The target was a GntR family transcriptional regulator from Streptomyces.

Target sequence: MARLLGVEAGASVVVRRRIMYLDEQPCELTDSYYPARIAAGTGLADTAKIRGGAVALLAQLGYVGERVREDVTARMPDRQERELLRTGELEPVMCLERVVFDGDDRPIQADLITMPAHRQRLRYELRMG

Starting minibinder sequence: QYRQVDLDAVKYKEYVVIHELAGSEKSDEEELEERKKALAEAPVVTLDPDDDPDDYNIDLYRQ

Predicted complex (target, then binder):
């Protein structure tokens, strides 16, 4: 994770960990990482709900995302993922690594998103031109 | 035509951890138990697009 955020080993981070349910079934695990220099002492480091979302809060703090990189892989879930997501015996997970960069190409947020492949779809729809 | 999931059917639990990226000495089983405990204590929140706009801006859909 330090490499994705461009921080040194031993640097502190704030992690917001979420599990999402669709119709009472787990459908996504998300770990969102913020450098402590950005997030400490802010609403990003508070368990309370961030009304309006983390993107708006980052922008209010002066950290505007300008570029996103997403890496998608698939694998069989580990024990933790099987227990938390209640995956089927032969159900793989899709893993999305997402990094948001500011206008100076500095990472301001990284996400690790794990989804049971039978209950989630990743869709990319882009305008050409 | 494509249709998105009914947002009223989507709920979540969330919690915050602050830690250093290096020097963790916790085993995988200790981390799982801590995560399970934190999630058990976290309130269930119904997803609300006015308050949680980011959760549907990352192109994740149910089929």
């Amino acid at each position: 994770m330090a490499r994705l955020l461009g921080v040194e080993a031993g640097a502190s981070v704030v992690v917001r960990r979420r599990i999402m349910y669709l119709d009472e079934q787990p459908c996504e695990l998300t770990d969102s990482y913020y450098p402590a220099r950005i997030a400490a002492g802010t609403g990003l480091a508070d368990t309370a709900k961030i009304r309006g979302g983390a993107v708006a809060l980052l922008a209010q703090l002066g950290y505007v995302g300008e570029r996103v990189r997403e890496d998608v892989t698939a694998r069989m879930p580990d024990r933790q993922e099987r227990e938390l997501l209640r995956t089927g015996e032969l159900e793989p997970v899709m893993c999305l690594e997402r990094v948001v960069f500011d206008g100076d190409d500095r990472p301001i947020q990284a996400d690790l998103i794990t989804m049971p492949a039978h209950r989630q779809r990743l869709r990319y729809e882009l305008r050409m031109g | 035509q494509y249709r998105q999931v009914d947002l009223d059917a989507v709920k979540y639990k969330e919690y915050v951890v602050i830690h250093e990226l290096a020097g963790s000495e916790k085993s995988d089983e200790e981390e799982l138990e801590e995560r399970k405990k934190a999630l058990a204590e976290a309130p269930v929140v119904t997803l609300d697009p006015d308050d949680d706009p980011d959760d549907y801006n990352i192109d994740l859909y149910r089929q």

All structures and effects on binding were computed rather than measured, and rest on how a structure prediction model judged the interface.

The first variant combined K13Q and L21R. Binder Lys13 had made a backbone hydrogen bond to target Ile19, while Leu21 lay against target Met1, Ala2 and Val13 and bonded to the Ala11 backbone. The variant's predicted binding paralleled that of the starting design, which remained the parent. Gln13 added a hydrogen bond and packing with target Tyr21, but Arg21 traded the leucine's contacts for target Gly10. A gain and a loss may have cancelled.

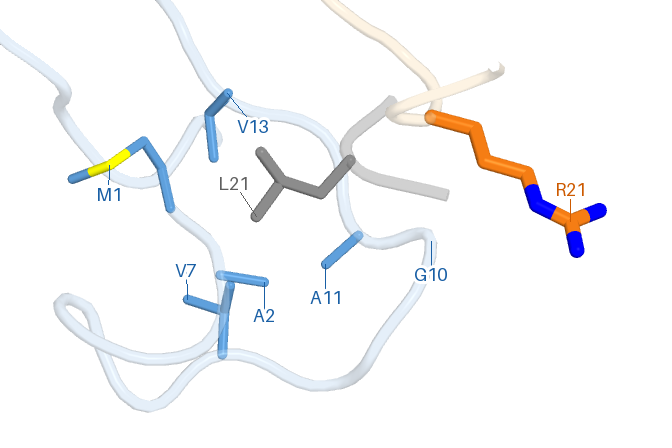
L21R beside target Met1, Ala2, Gly10 and Val13, with the old side chain gray, the new one orange and target residues blue. Here and below, any dashes link polar atoms that lie close in one sampled model; the description keeps to bonds found in a majority of the models.

Y12L, Y15F, E20M and Y61F came next. Binder Tyr12 had rested on target Arg18 and Met20, and Tyr15 on target Arg17; Glu20 and Tyr61 only grazed the target. After these mutations, the binder was predicted to bind far more loosely. The model could not place it reliably, so there were no contacts to explain the drop.

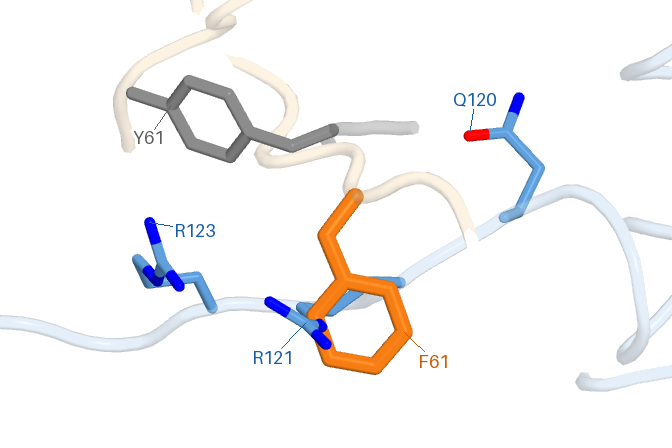
Y61F near target Gln120, Arg121 and Arg123, with the variant laid onto the parent's pose.

V16A and L39F changed a strand valine that touched target Arg16, Ala45 and Thr47, and a helix leucine that touched target Ile19. With both in place, the modelled binder appeared to outbind the parent, and they were carried forward. Ala16 stayed against target Arg16 and gained a backbone hydrogen bond to Thr47, while Phe39 spread across target Arg17, Arg18, Ile19 and Leu29. A closer-seated strand, broader coverage by the ring, or both could account for the gain.

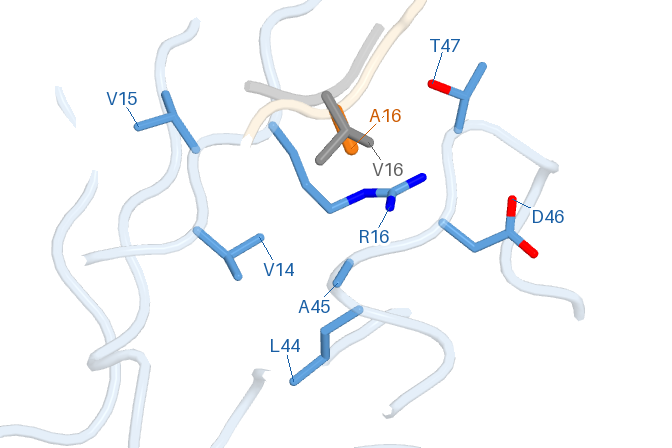
V16A beside target Arg16, Ala45 and Thr47.

E14R and Y15Q altered neighbors on the binder's first strand. Glu14 had formed salt bridges with target Arg16 and Arg18, and Tyr15 had met target Arg17 through both backbone and ring. The computed takeaway was that binding deteriorated sharply. No dependable pose emerged. An arginine facing two target arginines would plausibly be repelled, though its effect could not be separated from the loss of the ring.

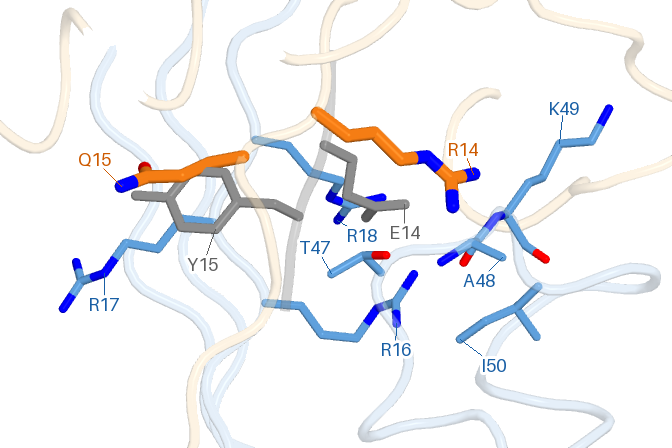
E14R and Y15Q with target Arg16, Arg17 and Arg18.

Y12E and F39L replaced two binder aromatics, one lying on target Arg18 and Met20, the other on target Arg17, Arg18, Ile19 and Leu29. Given this pair, the model expected greatly diminished binding. It found no convincing arrangement of the complex. Leu39 had been compatible with the starting interface, which cast suspicion on losing Tyr12, without isolating it.

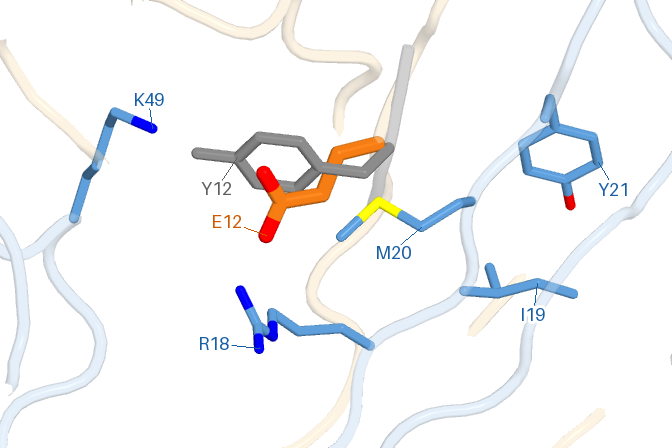
Y12E beside target Arg18 and Met20.

Y15Q was then paired with P53S, at a binder loop proline that touched target Gly52; Tyr15 still lay along target Arg17. The predicted affinity class was severely compromised. Gln15 kept the backbone bond to target Arg17 but lost the packing, Ser53 made no lasting contact, and binder Ala16 lost its bond to target Thr47. An aromatic ring offers arginine a broad face that glutamine may not replace, and serine may also have loosened the loop.

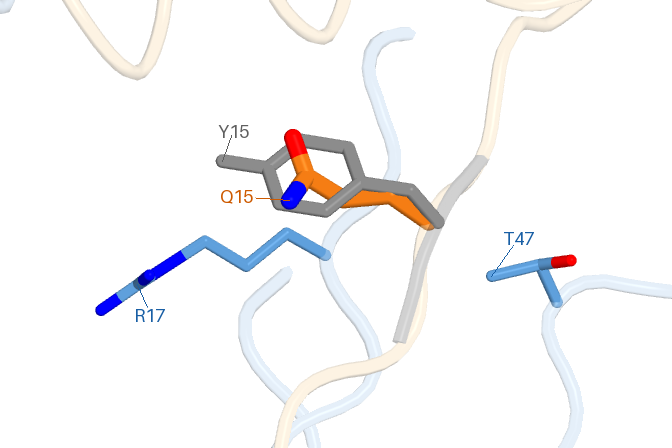
Y15Q with target Arg17 and Thr47.

K13R and H19Q followed. Binder Lys13 had paired with the backbone of target Ile19, and His19 with that of target Val13 while touching Val15. This variant's predicted binding outperformed the parent's, and it became the new parent. The earlier contacts survived, Arg13 leaned on target Tyr21, and Gln19 hydrogen bonded to target Arg17. Either addition could have helped; an amide oxygen is a natural acceptor for arginine.

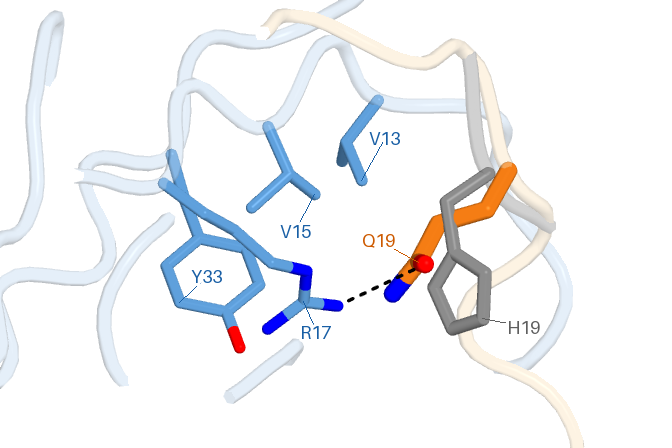
H19Q among target Val13, Val15, Arg17 and Tyr33.

The next variant carried E14G, I18L, Q19F and R62K. Binder Glu14 had bridged target Arg16 and Arg18, Ile18 touched target Val14, Gln19 bonded to target Arg17, and Arg62 had no consistent partner. After the changes, the binder was expected to bind far more loosely. Gly14 lost the salt bridges, and Phe19 gave up the Arg17 bond while lying against target Val13, Val15 and Tyr33. Leu18 kept its contact, and Lys62 only brushed target Arg123. The lost polar contacts and glycine's flexibility within a strand were plausible causes.

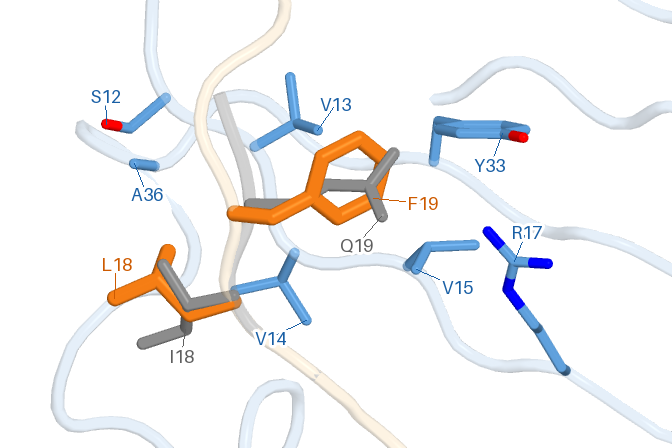
Q19F and I18L near target Val13, Val14, Val15, Arg17 and Tyr33.

A9E, L21A, D54L and L60Y were tried together. Binder Ala9 had bonded to the backbone of target Asp23, and Leu21 touched target Met1, Ala2, Val13 and Tyr33. Asp54 met target Ala54 and Val55, while Leu60 hardly reached target Gln120. With these in place, the binder appeared to outbind the parent in the model, and all four were kept. Tyr60 contacted target Cys27 and Gln120 and hydrogen bonded to Glu28; Leu54 lay on target Val55 and Arg98, with a backbone bond to the latter. Ala21 fitted against target Ala2 and Ala9, and Glu9 lost its backbone bond. Better anchoring of the binder's C-terminal stretch may have outweighed the losses.

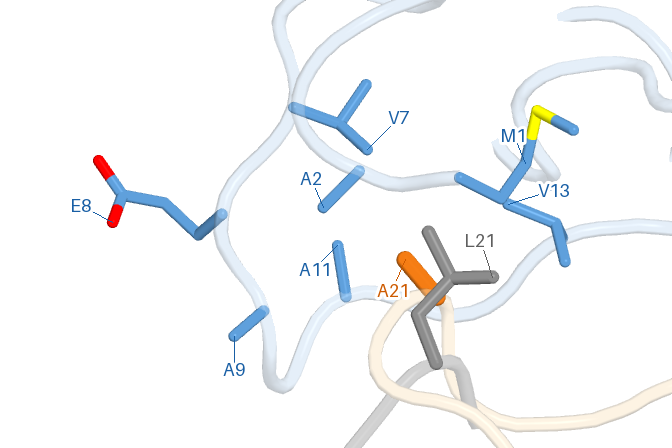
L21A near target Met1, Ala2, Ala9 and Val13.

D52N and D59I removed two binder charges. Asp52 had formed a salt bridge with target Arg18, and Asp59 one with target Arg123, besides a backbone bond to Arg121. The predicted takeaway was that binding deteriorated. Asn52 touched target Val55 instead, Ile59 found no stable partner, and binder Tyr56 and Tyr61 lost backbone bonds. This suggested weaker charge pairing and a loosened second strand.

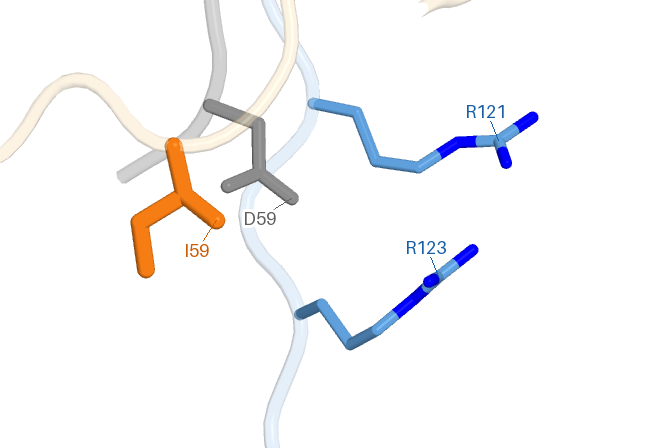
D59I beside target Arg121 and Arg123.

Y15F, A22D, R35Y and N57L came next. Binder Tyr15 and Arg35 had both touched target Arg17, with Arg35 also bridging to target Asp31; Ala22 and Asn57 made backbone bonds to target Ala9 and Arg123, respectively. Given these mutations, the model expected diminished binding. Phe15 kept its contacts, and Tyr35 exchanged the salt bridge for a hydrogen bond to target Arg17. Asp22 and Leu57 lost their backbone bonds, the leucine moving to target Ile113, Met115 and Leu122. The new hydrophobic contacts apparently did not repay the lost polar ones.

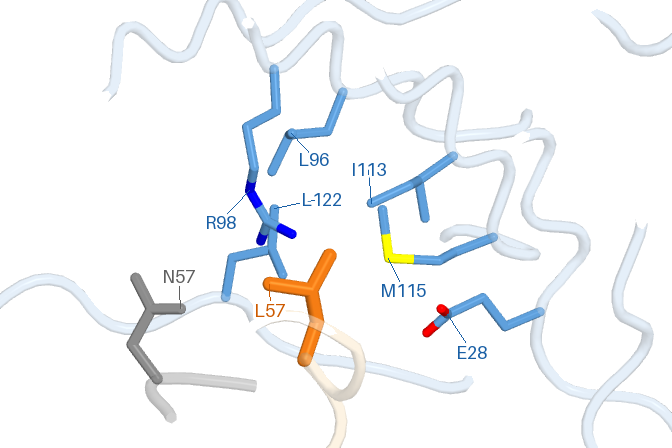
N57L near target Ile113, Met115 and Leu122, with the parent laid onto the variant's pose.

Y12W, R35W, F39V and Y61F were combined. Binder Tyr12 had touched target Arg18 and Met20, Arg35 bridged to target Asp31, Phe39 covered target Arg17 through Ile19, and Tyr61 hydrogen bonded to target Arg121. Computed affinity was heavily compromised. Trp12 kept the same partners, and Trp35 reached target Ile19, Gln80 and Leu84 but lacked the salt bridge. Val39 touched only target Ile19, Phe61 lost the Arg121 bond, and binder Gln19 lost its bond to target Arg17. Added bulk seemed a poor substitute for these specific contacts.

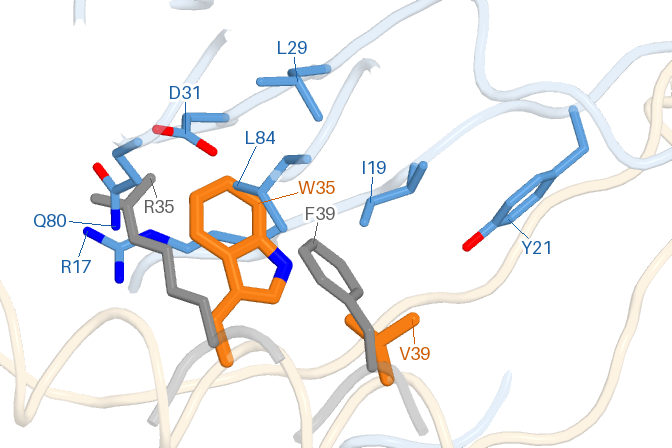
R35W and F39V among target Arg17, Ile19, Asp31, Gln80 and Leu84.

Q19R and R35Y changed the binder's hydrogen bond partner for target Arg17 and its salt bridge partner for target Asp31. The variant's predicted binding underperformed the parent's. Tyr35 hydrogen bonded to target Asp31 and lay against Arg17, Gln80 and Leu84. Arg19 retained its strand pairing but brought a positive charge close to target Arg17, a likely source of repulsion.

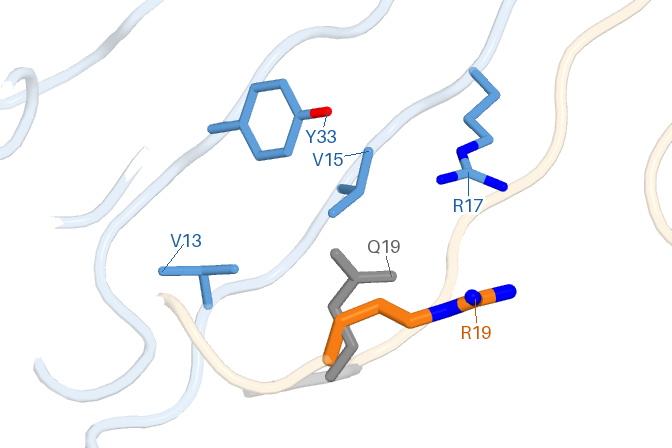
Q19R with target Val13, Val15 and Arg17.

E14D and I18T shortened the binder side chains that bridged target Arg16 and Arg18 and covered target Val14, respectively. Afterward, the binder was predicted to bind much more loosely. Asp14 kept both salt bridges, whereas Thr18 only skimmed the target strand. Lost hydrophobic contact or poorer salt bridge geometry may have contributed, but the contacts did not fully explain so large a drop.

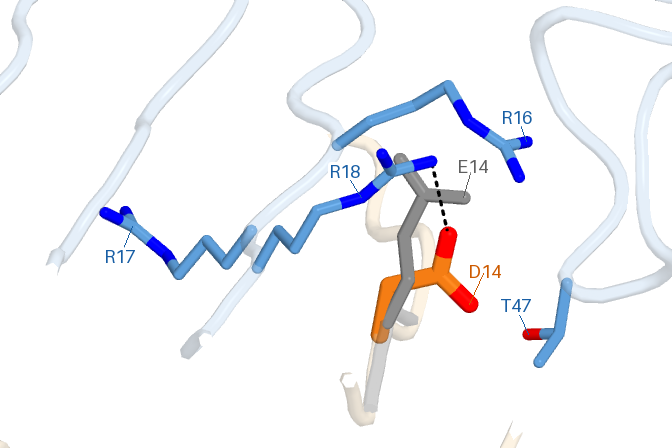
E14D beside target Arg16 and Arg18.

Y12T, I18S, E20R and I58A followed. Binder Tyr12 had rested on target Arg18 and Met20, Ile18 on target Val14, and Ile58 on target Met115, Gln120 and Leu122; Glu20 was peripheral. With these in place, the modelled binder appeared to fall far short of the parent. Its position on the target was uncertain. Trimming three packing side chains at once may have undermined both strands.

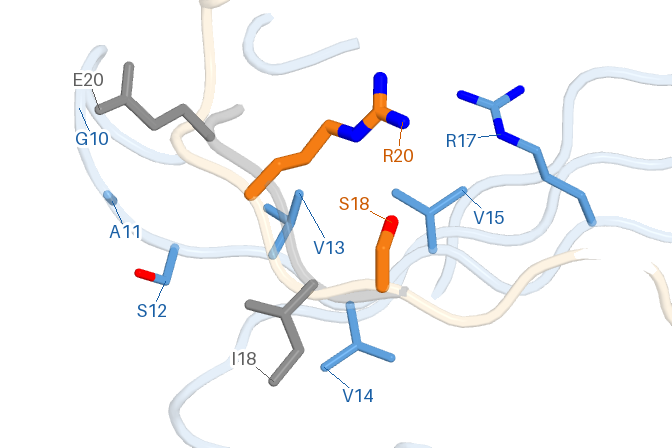
E20R and I18S near target Ser12, Val13 and Val14.

F39D and D51T replaced the binder ring over target Arg17, Arg18 and Ile19 and a loop aspartate that bridged to target Lys49. The takeaway from the prediction was that binding deteriorated. Asp39 touched target Ile19 and hydrogen bonded to Tyr21 but no longer covered the arginines. Thr51 made a backbone bond to target Gly52 and no salt bridge. Reduced coverage and the lost charge pair could each have mattered.

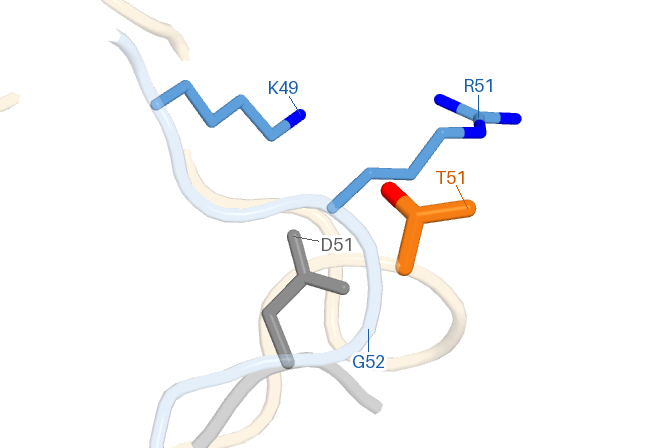
D51T near target Lys49, Arg51 and Gly52, with the parent laid onto the variant's pose.

Q19E and R35Y revisited the binder residues that bonded to target Arg17 and Asp31. Given this pair, the model expected essentially unaltered binding, and the parent was retained. Glu19 formed a salt bridge with target Arg17, while binder Glu31 lost its own; Tyr35 touched target Arg17 and Leu84 without bonding to Asp31. This variant differed from the Q19R and R35Y variant only at position 19, so glutamate was favored over arginine there, probably through charge complementarity.

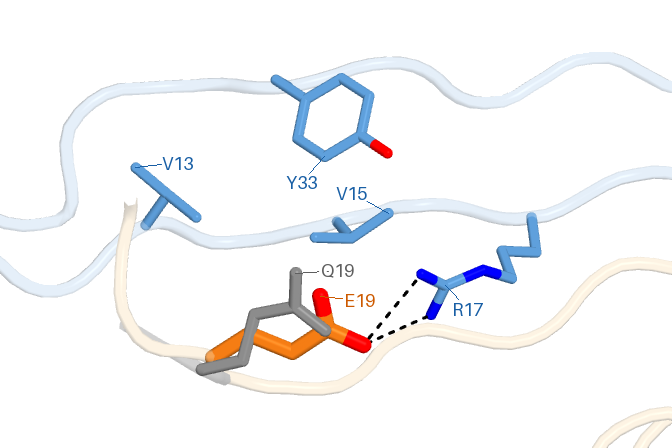
Q19E with target Val13, Val15 and Arg17.

Y15F and I58P changed the binder ring on target Arg17 and the isoleucine against target Met115, Gln120 and Leu122. Predicted affinity fell into the compromised class. Phe15 preserved the tyrosine's contacts, but Pro58 made only glancing ones, and binder Tyr56, Asn57 and Tyr61 lost backbone bonds to the target. Proline, with its constrained backbone and missing amide hydrogen, probably disturbed the strand pairing, although a cost from Y15F could not be excluded.

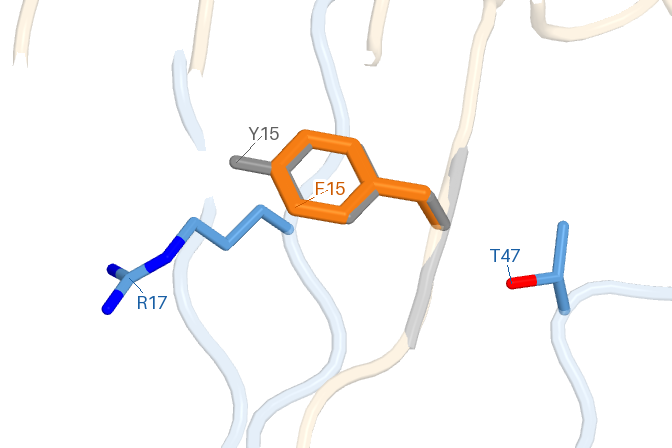
Y15F beside target Arg17 and Thr47.

D28S and D51R replaced two binder aspartates. Asp28 had made a backbone bond to target Gln80, and Asp51 had bridged to target Lys49 while touching Gly52 and Gly53. The variant's computed binding underperformed the parent's. Ser28 scarcely met target Gln80, Arg51 held no persistent contact, and binder Asp52 lost its salt bridge to target Arg18. Reversing a charge beside this basic patch may have displaced the loop.

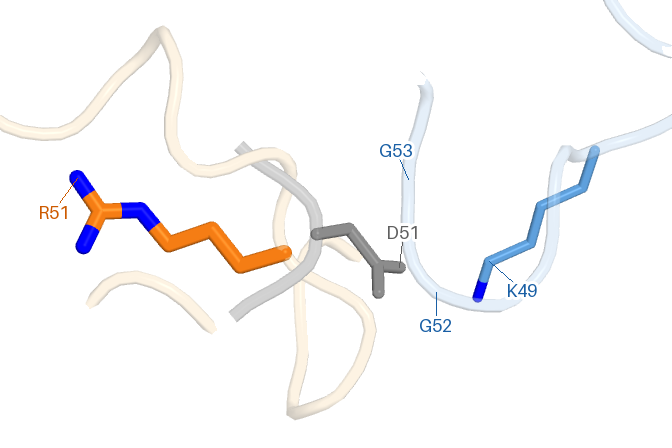
D51R near target Lys49, Gly52 and Gly53.

The best design overall carried A9E, K13R, V16A, H19Q, L21A, L39F, D54L and L60Y. It was predicted to bind far better than the starting design, with a confidently modelled interface.

Final sequence: QYRQVDLDEVKYREYAVIQEAAGSEKSDEEELEERKKAFAEAPVVTLDPDDDPLDYNIDYYRQ

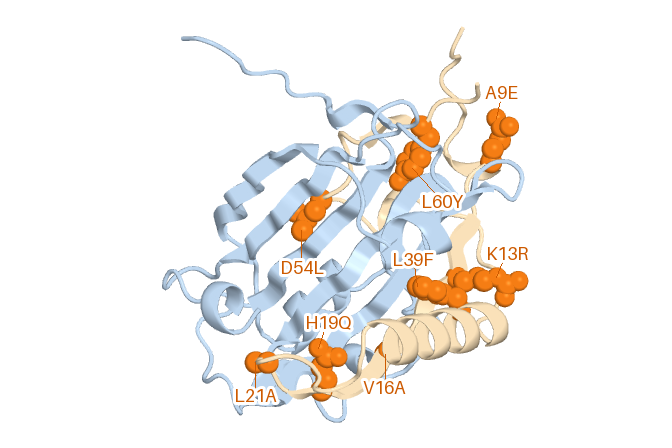
The final complex, with the target pale blue, the binder pale orange and side chains that differ from the start as orange spheres.

The predictions favored a binder that paired backbone to backbone with two stretches of the target: binder residues 11 to 22 along target Tyr21 to Ala9, and binder residues 57 to 61 along target Arg123 to Arg119. On that frame they favored acids facing the target's basic residues, with Glu14 at target Arg16 and Arg18, Asp51 at Lys49, Asp52 at Arg18 and Asp59 at Arg123. Binder position 19 suited a hydrogen bond acceptor for target Arg17, while Arg35 complemented target Asp31.

For packing, the preferred binder had aromatics at 12, 15, 39 and 60, aliphatic side chains at 18, 54 and 58, and small ones at 16 and 21. Because mutations always came in groups, most of these preferences remained inferences. The predictions disfavored variants that put positive charge at binder positions 14, 19 or 51, shrank the packing side chains at 12, 15, 18, 39 or 58, placed glycine or proline in the pairing strands, or gave up salt bridges and backbone pairing for extra hydrophobic bulk.